The target was the tellurite resistance protein TerB from Flavobacteriaceae.

Target sequence: MERKDIDFYQVLGKLFYAVAATDKRVVAEEINAFKKYLKTKWIKAEEFKNHNNYEGIKQIYLTFEALNQQDSPDPETYFEAFIKFKKNNEHLFSKNLKQLISSTAHAIANSYARKNKSELIMLAQLDLELKKE

Starting binder sequence: QPLSIEEFYDLLENSPDKVKDILKRLEKQGENGEEALEKFFAELKGEDGVDALAALYQAIKDSGVDEIFDAYLKTFIKVLKQ

Structure prediction before any mutation:
Amino acid sequence: MERKDIDFYQVLGKLFYAVAATDKRVVAEEINAFKKYLKTKWIKAEEFKNHNNYEGIKQIYLTFEALNQQDSPDPETYFEAFIKFKKNNEHLFSKNLKQLISSTAHAIANSYARKNKSELIMLAQLDLELKKE
Amino acid sequence: QPLSIEEFYDLLENSPDKVKDILKRLEKQGENGEEALEKFFAELKGEDGVDALAALYQAIKDSGVDEIFDAYLKTFIKVLKQ
Repeated sequence: MERKDIDFYQVLGKLFYAVAATDKRVVAEEINAFKKYLKTKWIKAEEFKNHNNYEGIKQIYLTFEALNQQDSPDPETYFEAFIKFKKNNEHLFSKNLKQLISSTAHAIANSYARKNKSELIMLAQLDLELKKE
Repeated sequence: QPLSIEEFYDLLENSPDKVKDILKRLEKQGENGEEALEKFFAELKGEDGVDALAALYQAIKDSGVDEIFDAYLKTFIKVLKQ
């Protein structure tokens, strides 16, 4: 499995922030669902198992937290940053990683309230991009 | 005859694989498979707003993400943006 730079982990934090913050404030339930997925799903994923990437996975959360504390601008900016990074770095995104990204985004969006229209559009755009090679 | 919204929710709850098959058949039916999907999503949205579309999307994802056609996602986004 190819090693991943800090930029890879940071862009994932941006994506998950964008999902949590689109058209609403980030709420505790979303933060808790996100943290639970990192601690349970991401740490145990085959993608990261042989390299003990705890510090990288922690960077995903630290990036999300920093954006949430900054009263950050438009969530769409951070979503587009992920899309651009993925398009320029296709080789880093295995099928299993794509499924983990999608399930994490959906878990965040499902954690508190019914998905709003903007969240549903963003999730569908994410899944469409993740299906590309 | 098209399914009523109540029949659709019953199928979603009880037989999600059948819902996926229905959506695949809708894609292939009519003059344009994408047009048939657009009409179905628009009707579903109009009666129950975004909640029905969200439930459909979740049911299809739970059945298998790899089986969601690009045409489904593109049409889904198109209808939501209207």

All structures and binding changes described here were computed predictions for each variant, not measurements.

The first design carried the binder swaps L73A and K81G, both in helix 5. L73 had rested against target D127 and L128, and K81 against target I121. The pair was expected to hurt binding severely relative to the starting binder, which remained the reference. No reliable pose emerged. Both swaps removed packing surface, and glycine may also have weakened the helix.

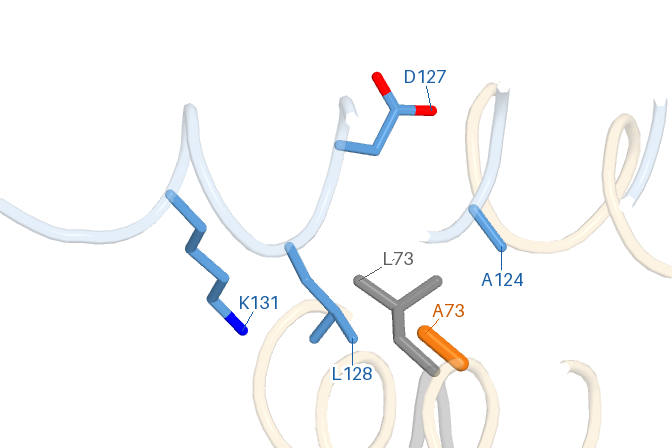
L73A near target A124, D127, L128 and K131, with the old side chain in gray, the new one in orange and target residues in blue. Each close-up shows one of several predicted models, with close polar atoms joined by dashes; the discussion ignores those that don't recur across predictions.

The next design paired K81E with A54E in helix 4, where the alanine had sat against target L120. These swaps were expected to hurt greatly, and the binder's placement became uncertain. Putting carboxylates beside the target's nonpolar L120 and I121 was plausibly costly.

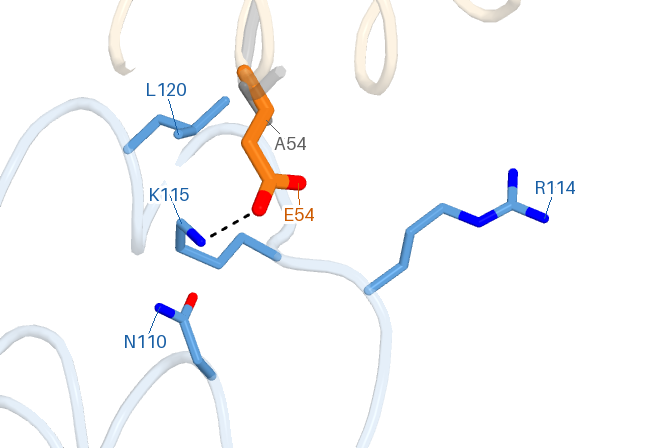
A54E with target N110, R114, K115 and L120.

Q58L replaced a helix 4 hydrogen bond partner of target N110, while Q82N shortened a terminal residue that grazed target K117. Together they were expected to hurt. L58 only brushed target N110 and K115, and N82 made no lasting contact. Leucine's inability to form the hydrogen bond was a likely factor.

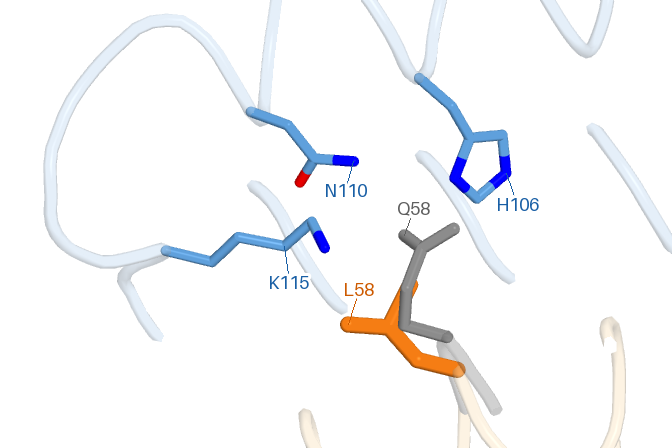
Q58L with target H106, N110 and K115.

S15D altered a loop away from the interface, and D70E lengthened a helix 5 residue that lay against target K131. This combination was expected to help and became the reference. E70 now packed against target L128, while D15 stayed out of contact. Glutamate's extra reach and greater helix preference may have contributed, although the swaps were not tested separately.

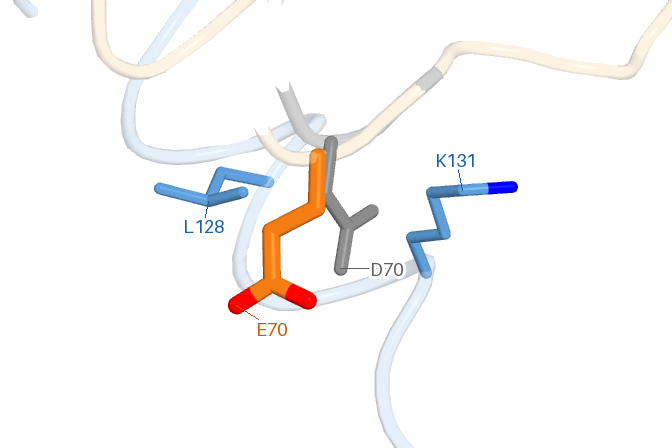
D70E with target L128 and K131.

V50Y enlarged a helix 4 residue touching target K117 and L120, and F69Y added a hydroxyl to a helix 5 ring that skimmed target K131. Predicted binding was essentially unchanged, so the reference stood. Y50 kept the valine's partners and Y69 had no stable contact, suggesting that the added bulk offered little.

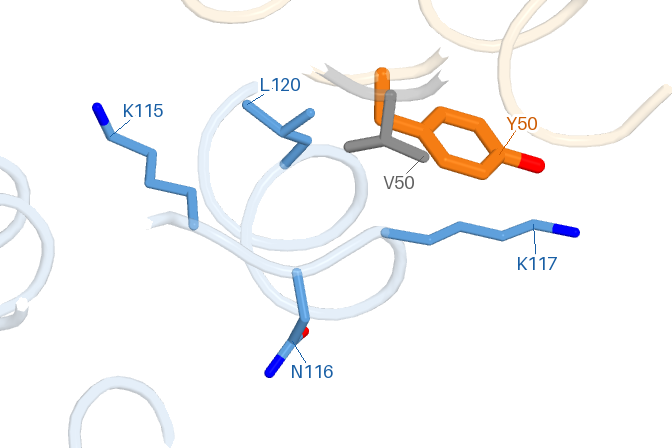
V50Y with target K115, N116, K117 and L120.

L53A and D62E changed helix 4 residues that had no persistent contact with the target. The expectation was that they would hurt considerably. Neither new residue engaged the target, but binder Q58 lost its hydrogen bond to target N110 and binder V50 left target K117, while binder D66 gained a salt bridge to target K131. The cause appeared indirect, perhaps a loss of internal support from L53.

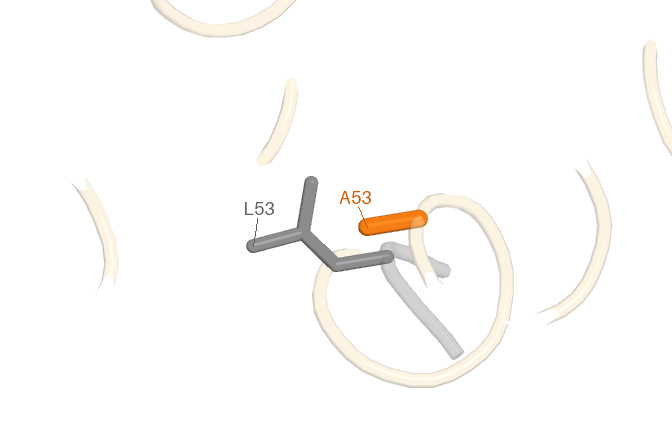
L53A, with no target residue near enough to be drawn.

A54L enlarged the alanine facing target L120, and E70Q neutralized the glutamate beside target L128. This design was expected to hurt binding badly and yielded no dependable pose. As with glutamate, leucine may have been too large for position 54, although the lost charge at 70 could also have mattered.

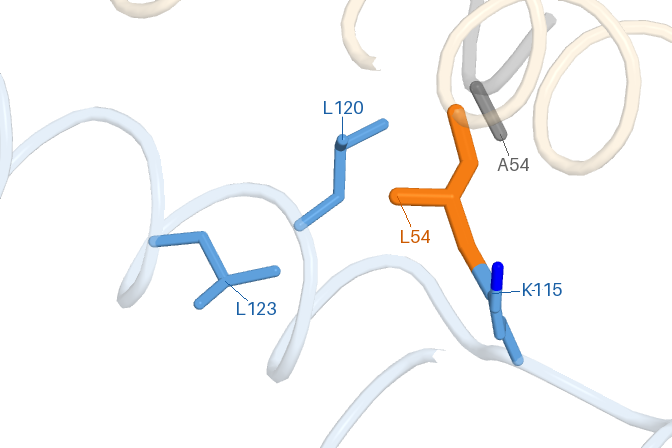
A54L with target K115, L120 and L123.

F69E replaced the ring near target K131. It came with L80Q in helix 5, where the leucine had packed against target L120 and I121 and formed a backbone hydrogen bond with target K117. The swaps were expected to hurt substantially. E69 formed a salt bridge with target K131 but approached the like-charged target D127. Q80 kept target K117 and I121 but lost L120, and the links from binder D51 and Q58 to target R114 and N110 disappeared. Charge repulsion and poorer nonpolar packing were both plausible causes.

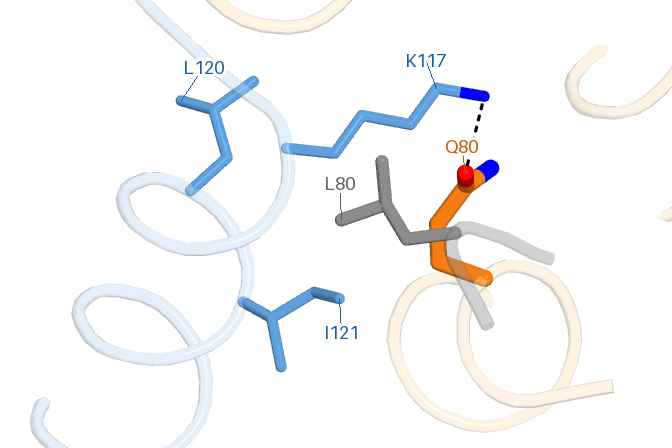
L80Q with target K117, L120 and I121.

Q58A removed the amide bonded to target N110, and L80W put a large ring in place of the leucine against target L120 and I121. Here the swaps were expected to hurt heavily. A58 fell out of contact, and W80 lay against target K117 and I121 without packing on L120. Neither replacement for L80 had kept that contact, suggesting that leucine's shape suited the site.

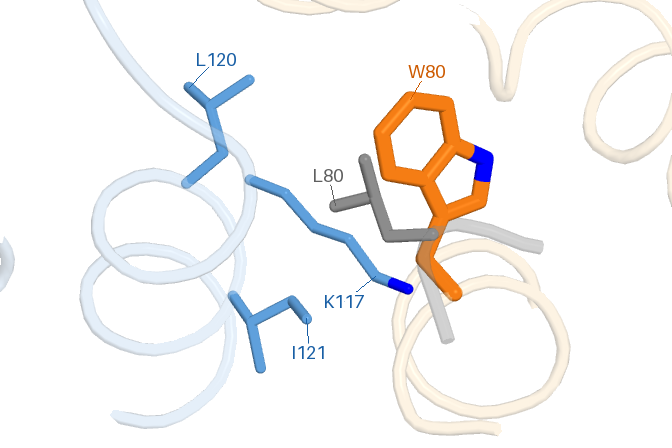
L80W with target K117, L120 and I121.

D66M changed a loop residue with no steady partner, and I68Y changed a helix 5 residue that shared a backbone hydrogen bond with target K131. They were expected to make little difference and were not retained. M66 reached target D127, Y68 lost contact, and binder Y57 shifted from target L123 to L120. Gains and losses may have cancelled.

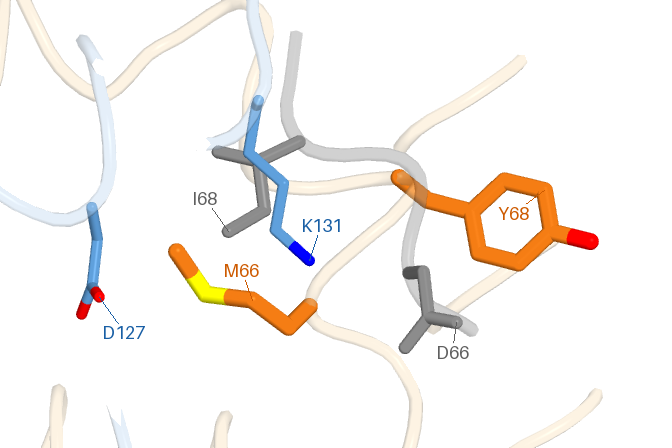
D66M and I68Y with target D127 and K131, the old binder overlaid on the new pose.

L73F and F76D both altered helix 5, where L73 had contacted target A124, D127 and L128, and F76 had contacted target A124. The pair was expected to hurt sharply. No credible pose was found. A rigid ring at 73 may have fitted poorly, and aspartate at 76 would have brought charge into a nonpolar patch.

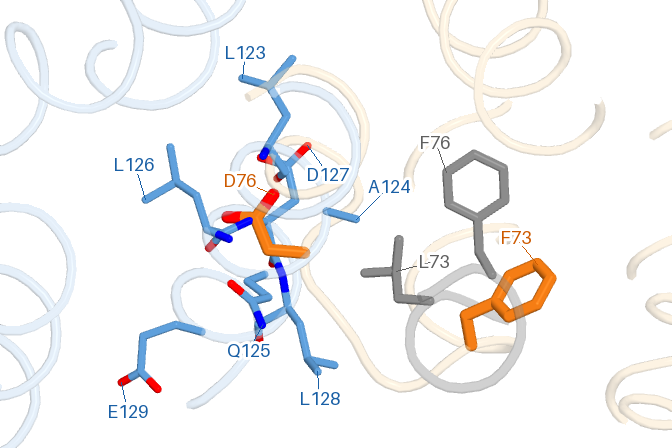
L73F and F76D with target residues L123 to E129, the variant overlaid on the earlier design's pose.

D51W replaced the helix 4 aspartate that formed a salt bridge with target R114, and D66S changed the unengaged loop residue. These were expected to hurt by a wide margin. W51 still lay against target R114, and S66 made a backbone hydrogen bond with target K131. Those contacts apparently did not make up for the lost charge pairing.

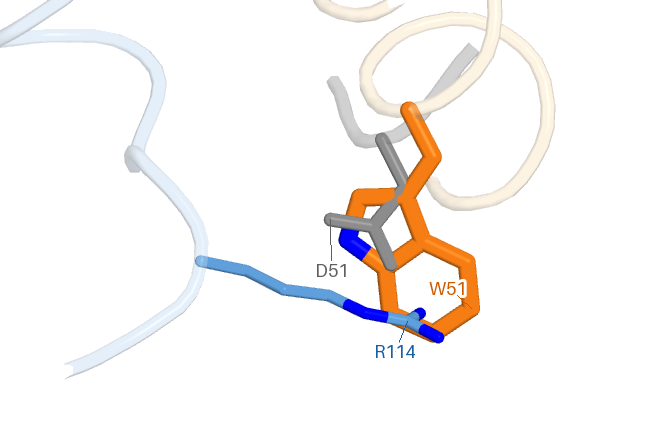
D51W with target R114.

K61R changed a helix 4 lysine that hydrogen bonded to target S102, lay against H106 and formed a salt bridge with D127. It came with Y72F, at a helix 5 position outside the interface. The design was expected to help, and it became the reference with S15D and D70E retained. R61 preserved the lysine's interactions and added a hydrogen bond to target H106, while F72 remained out of contact. Binder F69 and F76 gained packing against target D127 and L120, respectively. Arginine's broader hydrogen bonding group plausibly suited this polar cluster, though Y72F may have contributed.

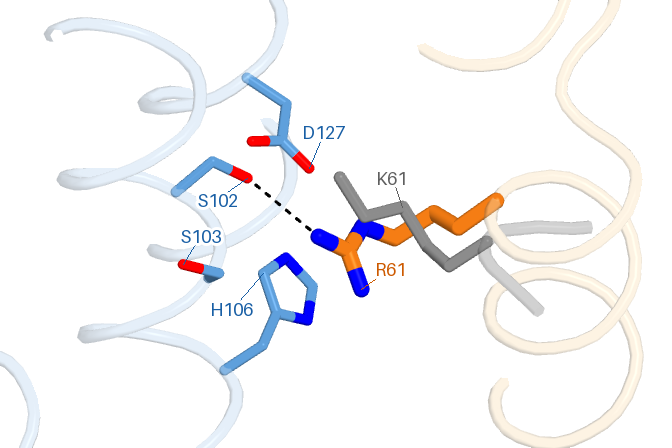
K61R with target S102, S103, H106 and D127.

V50Y was then combined with A54M, enlarging the valine against target K117 and L120 and the alanine against target L120. The result was expected to hurt markedly. Y50 extended to target K115 and N116, and M54 to target K115 and L123, but binder D51 lost its salt bridge with target R114. The added bulk may have displaced helix 4.

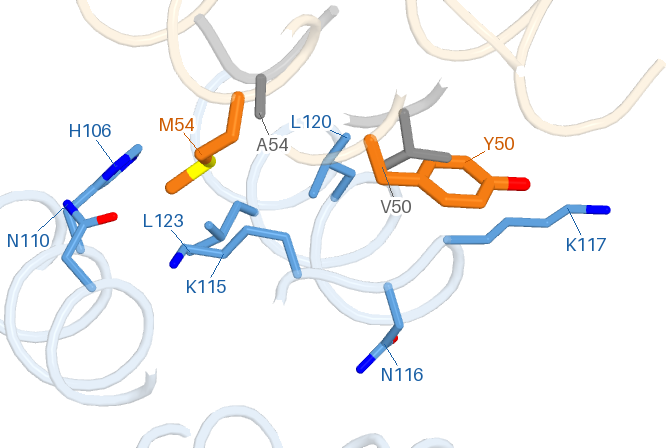
V50Y and A54M with target H106, N110, K115, N116, K117, L120 and L123.

A54M, again replacing the alanine at target L120, was paired with D48E at a noncontacting helix 3 position. This pairing was also expected to hurt greatly. E48 stayed clear of the target, M54 touched target K115, L120 and L123, and the salt bridge from binder D51 was again lost. The repetition pointed toward crowding by methionine.

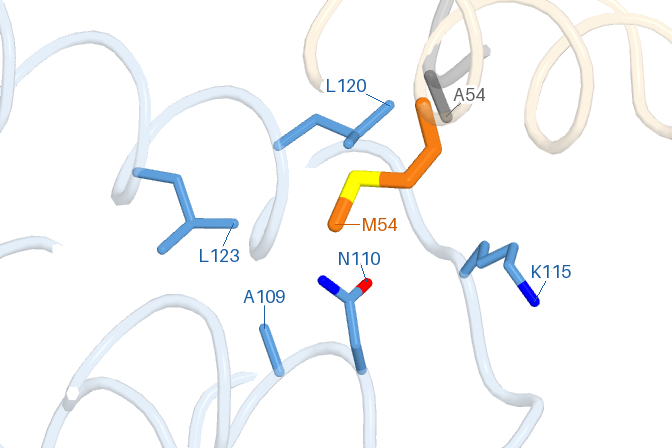
A54M with target A109, N110, K115, L120 and L123.

Another design joined V50Y, beside target K117 and L120, with Y57M in helix 4. Y57 had packed against target H106, L123 and A124 and hydrogen bonded to target D127 and the backbone of L123 and A124. The swaps were expected to hurt severely. M57 kept the packing but none of the hydrogen bonds, Y50 spread to target K115 and N116, and binder D51 lost target R114. The missing tyrosine hydroxyl was a likely contributor.

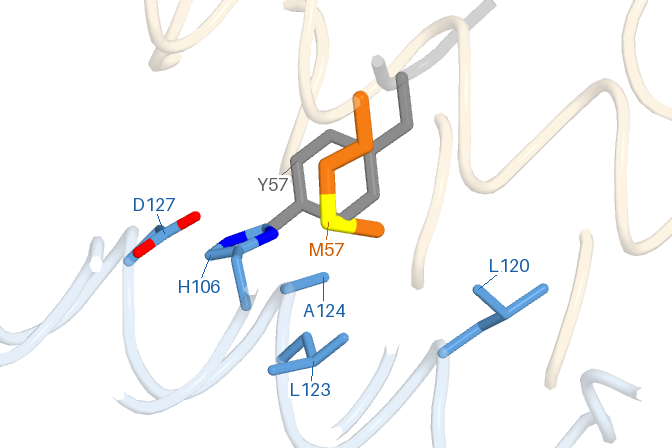
Y57M with target H106, L120, L123, A124 and D127.

V50Y, at the same contact with target K117 and L120, was next combined with D66P, where the aspartate now grazed target K131. They were expected to hurt. P66 still only brushed target K131, while both Y50 and binder F76 lost target L120. Poorer coverage of that leucine or a stiffer loop could have been responsible.

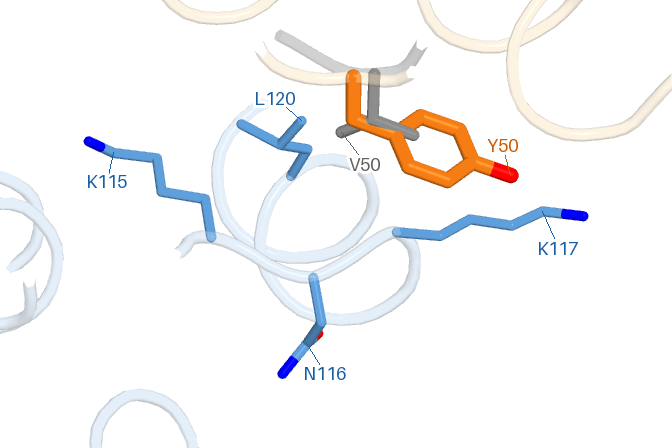
V50Y with target K115, N116, K117 and L120.

A54M and F69Y replaced the alanine facing target L120 and the phenylalanine now resting on target D127. This design was expected to hurt considerably. Y69 hydrogen bonded to target D127 and touched K131, while M54 again reached target K115 and L123. Binder V50 moved from target K117 and L120 to K115 and N116. Although never tested alone, every enlargement of A54 had accompanied a large predicted loss, consistent with a tight space.

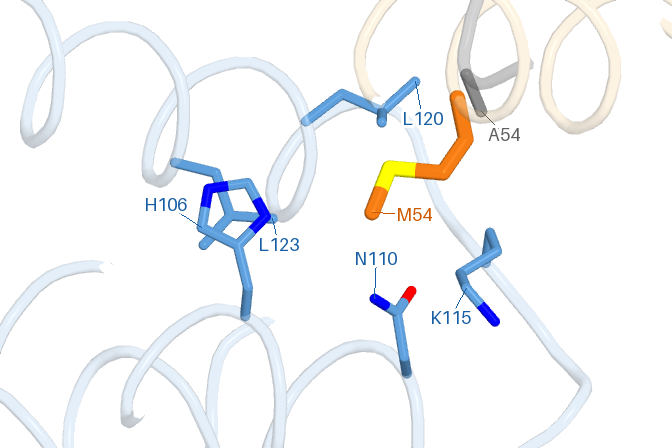
A54M with target H106, N110, K115, L120 and L123.

The best design overall carried S15D, K61R, D70E and Y72F. It had a confidently modelled interface and was expected to bind much better than the starting binder.

Final binder sequence: QPLSIEEFYDLLENDPDKVKDILKRLEKQGENGEEALEKFFAELKGEDGVDALAALYQAIRDSGVDEIFEAFLKTFIKVLKQ

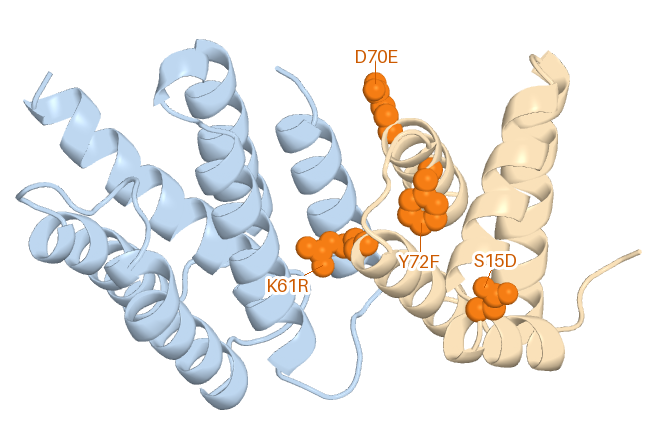
The final complex, with the target in pale blue, the binder in pale orange and side chains differing from the start as orange spheres.

The predictions favored a binder whose helices 4 and 5 closely covered target L120, I121, A124 and L128. That meant a small alanine at binder position 54, leucines at 73 and 80, and phenylalanine at 76, with V50, K74, I77 and K81 completing the packing. Around this patch they favored binder D51 paired with target R114, Q58 with target N110, and Y57 with target D127 and the nearby backbone. The best design also had arginine at 61, spanning target S102, H106 and D127, and glutamate at 70 against target L128. Because swaps came in pairs, these individual preferences remained inferences. The predictions argued against added bulk at 54, charged or polar replacements in the nonpolar core, trading polar partners for packing alone, and possibly trimming supporting residues such as binder L53.